The target is the PTS lactose/cellobiose transporter subunit IIA from Collinsella.

Target sequence: MSEIKQEAIDQFEMTCFSIVAQVGSARSCYLEAITCAENGDFEAARKLIDEGNVVFNAGHDAHMKLLQQEASGEELPFRIILLHAEDQLMSAEGFRILAERFITVYQRMGAST

Starting minibinder sequence: SNGLTELEQLKAIRASVRNDMAIVKAALKFMEDDDEDAIELRGVLDRQSDILGFVQKQIDANQ

In silico complex, binder last:
């Protein structure tokens, strides 16, 4: 077994950990944005959505690069951390959609005066 | 976590995906079918379902 193959596996795992960290941070931003909107602080809520989107897009782009490597015929090793990265991507995307929805709802509630 | 076996990690992922799917399904009950957010959330739900199926296959293989 070559040292090059082992280094590629290690780098793959580090990429997966980075995705998890980035989308986890995004998910936290989205959840906090909901709280800000509930408290009527829509400027802070929007800022948190924007911050979350920056780190989410970084994680999503890293994941898309891994998918492109697989689609080009390059074998990706299975690791549970990749599966976790994928589940966290979906979780963060769902919470982004919900957070934006909650901001709209709370804005409408406050604007009825 | 660092202390979990591969099987325990897989089961934790399964539980996390199931919980997130339940949240998405609950939110969808309050949205119109043609709502753009609902359409996007159903796309998320479909991908979560695929992840859940793959996780279950890995659990089954890890007897």
């Amino acid at each position: 077994m070559s040292e090059i193959k082992q280094e590629a596996i290690d780098q793959f795992e580090m990429t997966c950990f980075s995705i998890v960290a980035q989308v986890g941070s995004a998910r936290s931003c989205y959840l906090e944005a909901i709280t800000c909107a509930e408290n009527g602080d829509f400027e802070a809520a929007r800022k948190l959505i924007d911050e979350g989107n920056v780190v989410f897009n970084a994680g999503h782009d890293a994941h898309m690069k891994l998918l492109q490597q697989e689609a080009s015929g390059e074998e990706l090793p299975f690791r549970i951390i990749l599966l976790h990265a994928e589940d966290q991507l979906m979780s963060a995307e769902g919470f982004r959609i919900l957070a934006e929805r909650f901001i709209t709802v709370y804005q409408r509630m406050g604007a009825s005066t | 976590s660092n202390g979990l076996t591969e099987l325990e990690q897989l089961k934790a992922i399964r539980a996390s995906v199931r919980n997130d799917m339940a949240i998405v399904k609950a939110a969808l009950k309050f949205m119109e079918d043609d709502d753009e957010d609902a359409i996007e959330l159903r796309g998320v739900l479909d991908r979560q379902s695929d992840i859940l199926g793959f996780v279950q296959k890995q659990i089954d293989a890890n007897q």

All structures here are computed, and whether a swap helps or hurts binding is a prediction that no experiment has checked.

The first variant applies V44E to the starting design, which is the initial template. Val44, in the binder's second helix, rests against the target's Met90 and Glu93. The swap is predicted to be damaging. No reliable bound structure emerges, but a carboxylate would plausibly be repelled by Glu93 and make a poor partner for methionine.

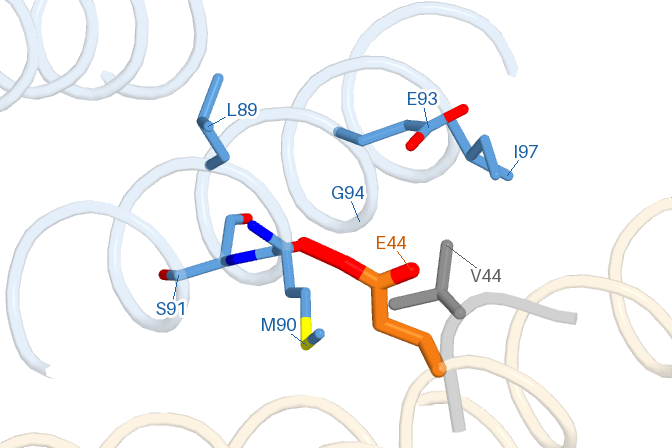
V44E near the target's Met90 and Glu93, with the old side chain in gray, the new one in orange and target residues in blue. In every panel, a dashed line is a polar contact in that particular model; some don't hold up in repeat predictions, and the text doesn't count them.

V44Y replaces the same valine, next to target Met90 and Glu93, with an aromatic residue. This is also predicted to be damaging, and the binder's placement is again uncertain. Both replacements are larger and more polar than valine, which suggests that the site suits a compact, nonpolar side chain.

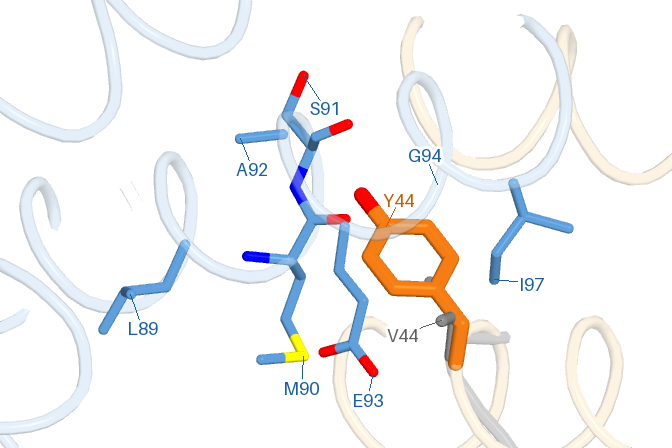
V44Y laid onto the template's pose, near target Met90, Glu93 and Gly94.

L41M alters a second-helix leucine that lies against target Gly94 and Ile97. The prediction is that it is damaging. The new contacts cannot be assigned with confidence, though flexible methionine may fill the space over the glycine less well than branched leucine.

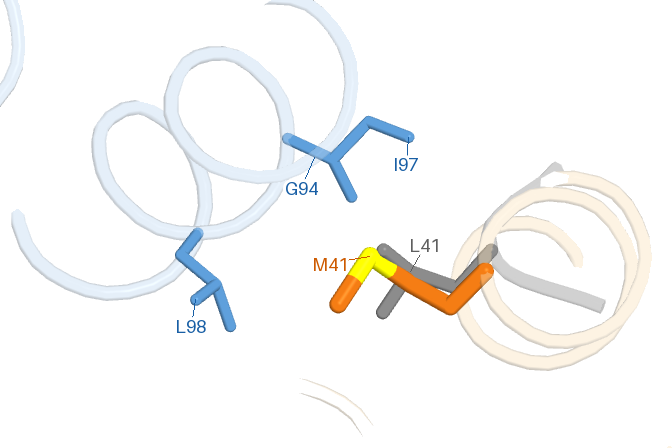
L41M beside target Gly94, Ile97 and Leu98.

In the binder's first helix, I13M changes a residue that touches target Leu83, His84 and Asp87. It is predicted to be tolerated, with no real gain, so the template keeps Ile13. There is no dependable model of this complex, but methionine may preserve enough nonpolar bulk to stand in.

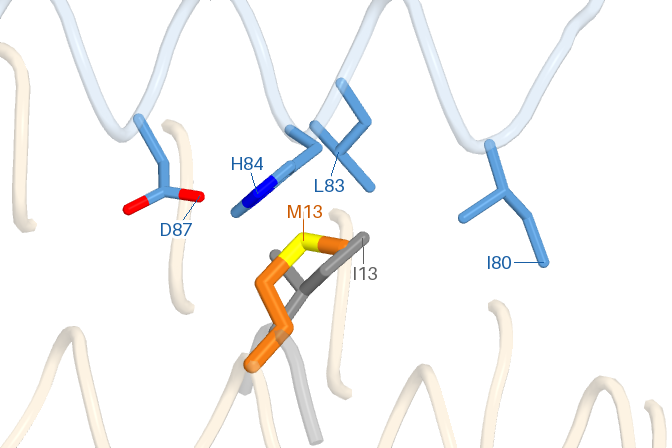
I13M among target Ile80, Leu83, His84 and Asp87.

One turn earlier, Q9I replaces a glutamine that leans on target Ile80. The swap is predicted to be damaging. Isoleucine might seem a natural partner for Ile80, and with the bound arrangement unresolved, the loss goes unexplained.

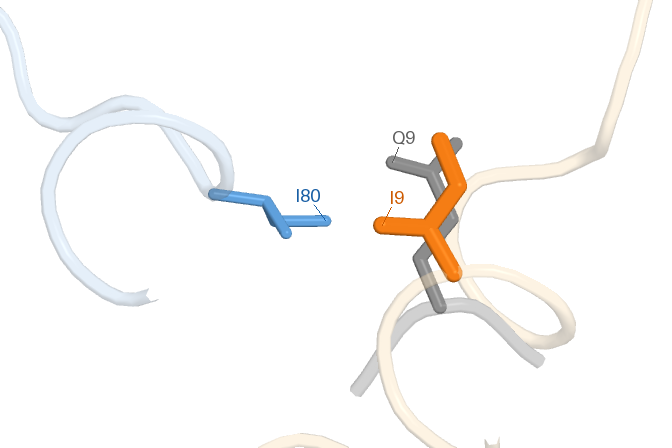
Q9I next to target Ile80.

I51L exchanges one isomer for another in the second helix, where Ile51 meets target Glu86, Asp87 and Met90. It is predicted to be strongly advantageous, and this variant becomes the template. Leu51 keeps those partners and also reaches target Leu83. Elsewhere, binder Ser16 gains a hydrogen bond to target Asp87, and binder Asp20 comes close to that same negative charge. Binder Ile13 loses touch with Asp87, as does binder Val55 with Leu83. Leucine branches farther from the backbone and favors helices more than isoleucine does, which may let the binder seat better.

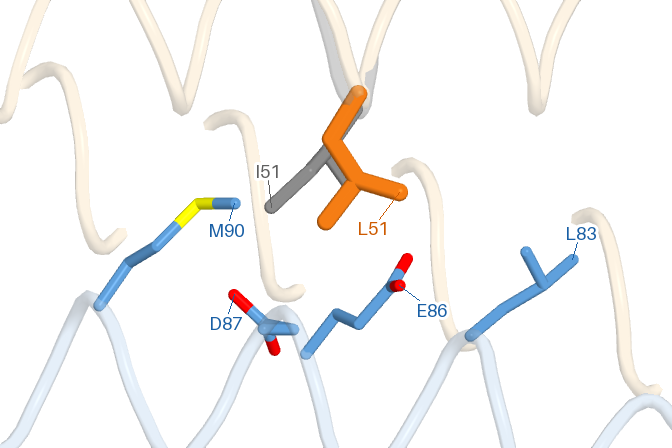
I51L against target Leu83, Glu86, Asp87 and Met90.

R47N shortens and neutralizes a second-helix arginine that lies along target Met90 and forms a salt bridge with target Glu93. This variant is predicted to be severely damaging. Asn47 still touches Met90, but the bridge is gone, and binder Val44 slips off Met90. Losing the charge pair is the likeliest cause.

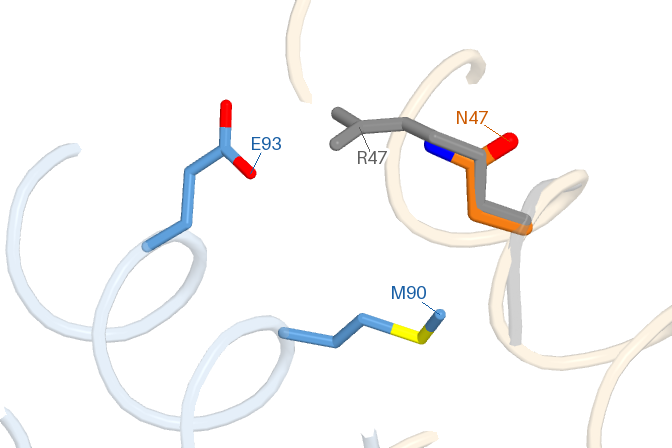
R47N with target Met90 and Glu93.

V17K puts a positive charge in the first helix, where Val17 sits against target Asp87. It is predicted to be highly damaging. Lys17 does form a salt bridge with Asp87 and a hydrogen bond to its backbone, while binder Ile13 and Leu41 pick up target Asp87 and Leu98, respectively. However, binder Val44 parts from target Met90, and binder Leu51 from target Glu86. Making room for lysine may disturb the second helix more than the new bonds repay.

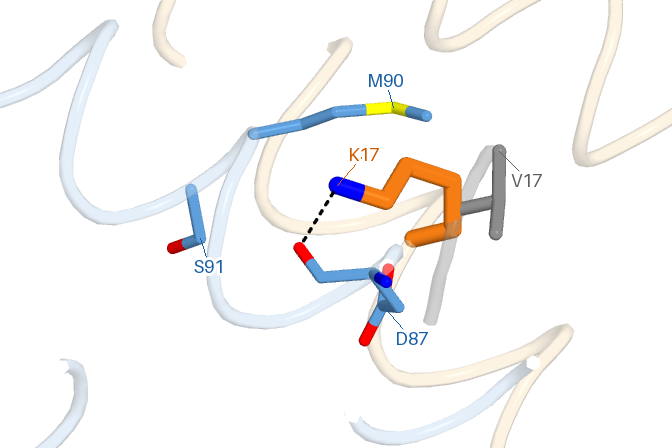
V17K near target Asp87, Met90 and Ser91.

V17A trims the same valine, over target Asp87, to a methyl group. The swap is predicted to be tolerated, and the template is unchanged. Ala17 only grazes Asp87, which binder Ile13 now contacts, and binder Leu51 loses target Glu86. Taken with the lysine result, this suggests that staying small matters more here than engaging Asp87 closely.

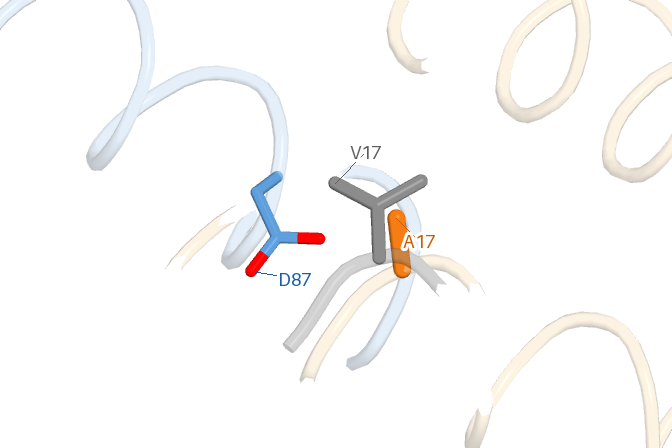
V17A opposite target Asp87.

Late in the second helix, F54K replaces a ring that contacts target Phe78 and Leu83. It is predicted to be advantageous by a wide margin and joins I51L in the template. Lys54 gives up the ring's contacts for a salt bridge with target Glu86, and binder Val55 returns to Leu83. A positive charge probably complements this acidic stretch, while the valine covers some of the vacated nonpolar surface.

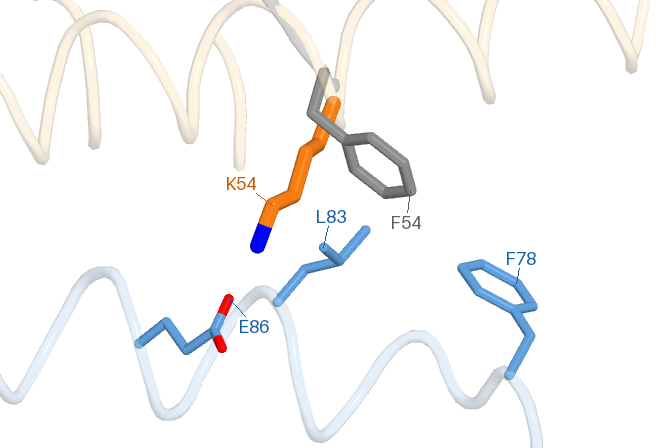
F54K with target Phe78, Leu83 and Glu86.

K11E reverses the charge of a first-helix residue that has no consistent contact with the target. It is predicted to be neutral and is not carried forward. Glu11 has no lasting partner on the target either, which probably explains the indifference.

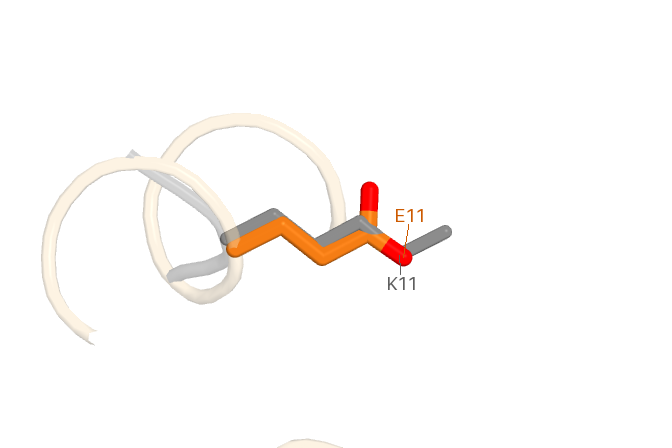
K11E on the binder, with no target residue near enough to draw.

A27M enlarges a first-helix alanine that touches target Leu98. This swap is predicted to be very damaging. Met27 still meets Leu98, and binder Glu40 gains a salt bridge with target Arg96, so the contacts do not account for the loss. Crowding at a site sized for alanine is one possibility.

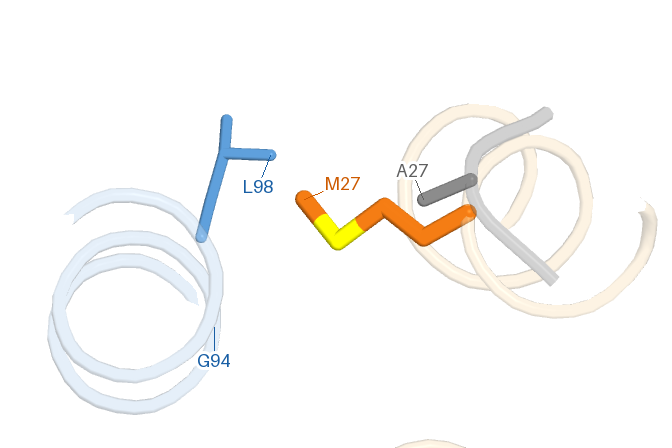
A27M beside target Gly94 and Leu98.

L10E introduces an acid early in the first helix, where Leu10 covers target Ile80. The variant is predicted to be damaging. Glu10 stays against Ile80, but the bridge between binder Lys54 and target Glu86 disappears. That loss and the cost of holding a charge against a nonpolar side chain may both contribute.

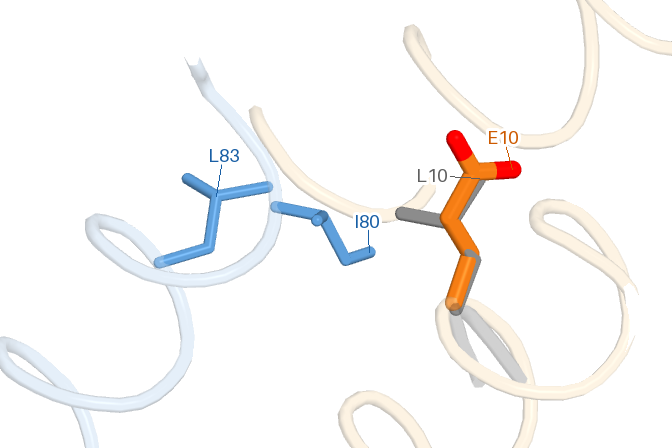
L10E near target Ile80 and Leu83.

D20L removes a first-helix acid that touches target Ser91 and lies near the like-charged target Asp87. It is predicted to be tolerated without benefit, so Asp20 stays. Leu20 contacts Ser91 and target Phe95, while binder Ala27 loses target Leu98. Relief from repulsion may be offset by poorer packing farther along the helix.

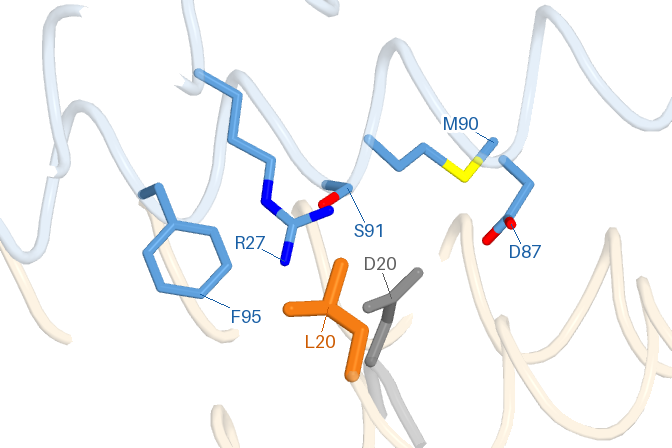
D20L among target Asp87, Ser91 and Phe95.

V24F places an aromatic ring in the first helix, where Val24 makes no stable contact with the target. It is predicted to be advantageous and enters the template. Phe24 spreads over target Ser91, Gly94, Phe95 and Leu98. The ring probably spans a gap that valine cannot, using the room left by glycine's lack of a side chain.

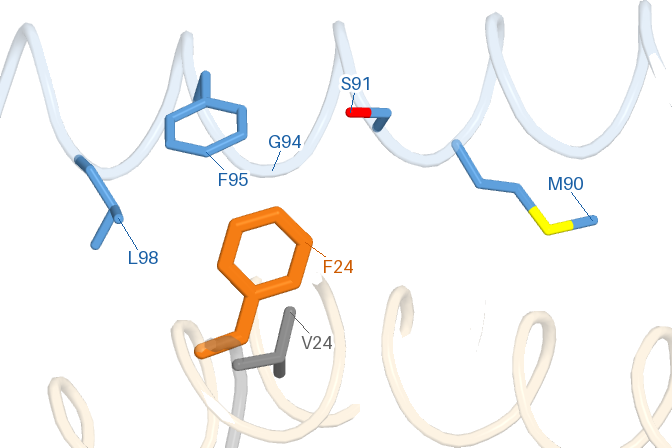
V24F against target Ser91, Gly94, Phe95 and Leu98.

Near the start of the first helix, E6M replaces a glutamate that rests on target Ile80. The effect is predicted to be neutral, and the template retains Glu6. Met6 touches target Phe78 as well as Ile80, but the added contact may be too peripheral to matter.

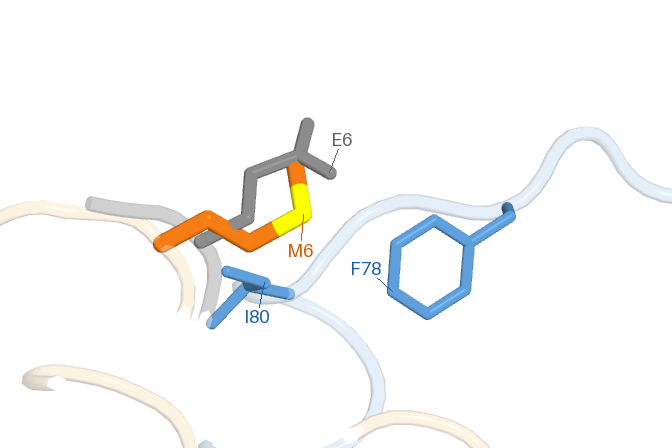
E6M next to target Phe78 and Ile80.

The best variant overall combines V24F, I51L and F54K. It has a confidently modelled interface and is predicted to bind far better than the starting design.

Final sequence: SNGLTELEQLKAIRASVRNDMAIFKAALKFMEDDDEDAIELRGVLDRQSDLLGKVQKQIDANQ

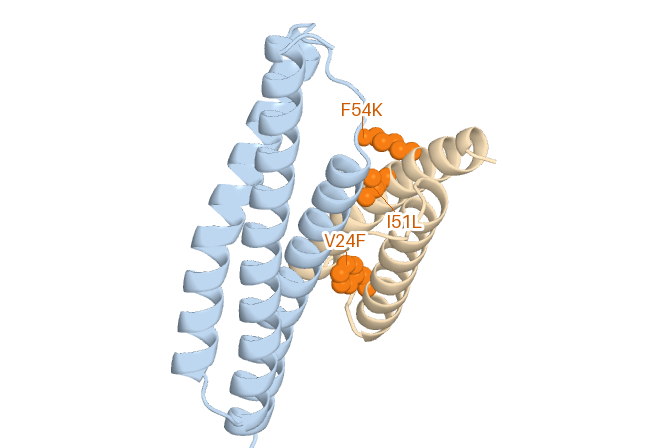
The final complex, with the target in pale blue, the binder in pale orange and the side chains that differ from the start as orange spheres.

The predictions favor a binder with a closely fitted nonpolar center. That means leucine at position 51 for target Leu83 and Met90, phenylalanine at 24 for the surface around target Gly94 and Phe95, compact valine at 44 and leucine at 41. Binder Leu10 and Ile13 extend this packing to target Ile80 and Leu83.

Around that center, the predictions favor complementary charges, especially binder Arg47 opposite target Glu93. Lysine is preferred to phenylalanine at binder position 54, although its bridge to target Glu86 does not persist in the final model. Binder Asp35 and Asp37 pair with target Arg101, and binder Glu40 with target Arg96, but no variant tests those acids.

The changes to avoid in the binder are acids at 10 and 44, long side chains at 17 and 27, tyrosine at 44, methionine at 41, isoleucine at 9 and the loss of Arg47. An added contact appears to help only if the surrounding interface can accommodate it.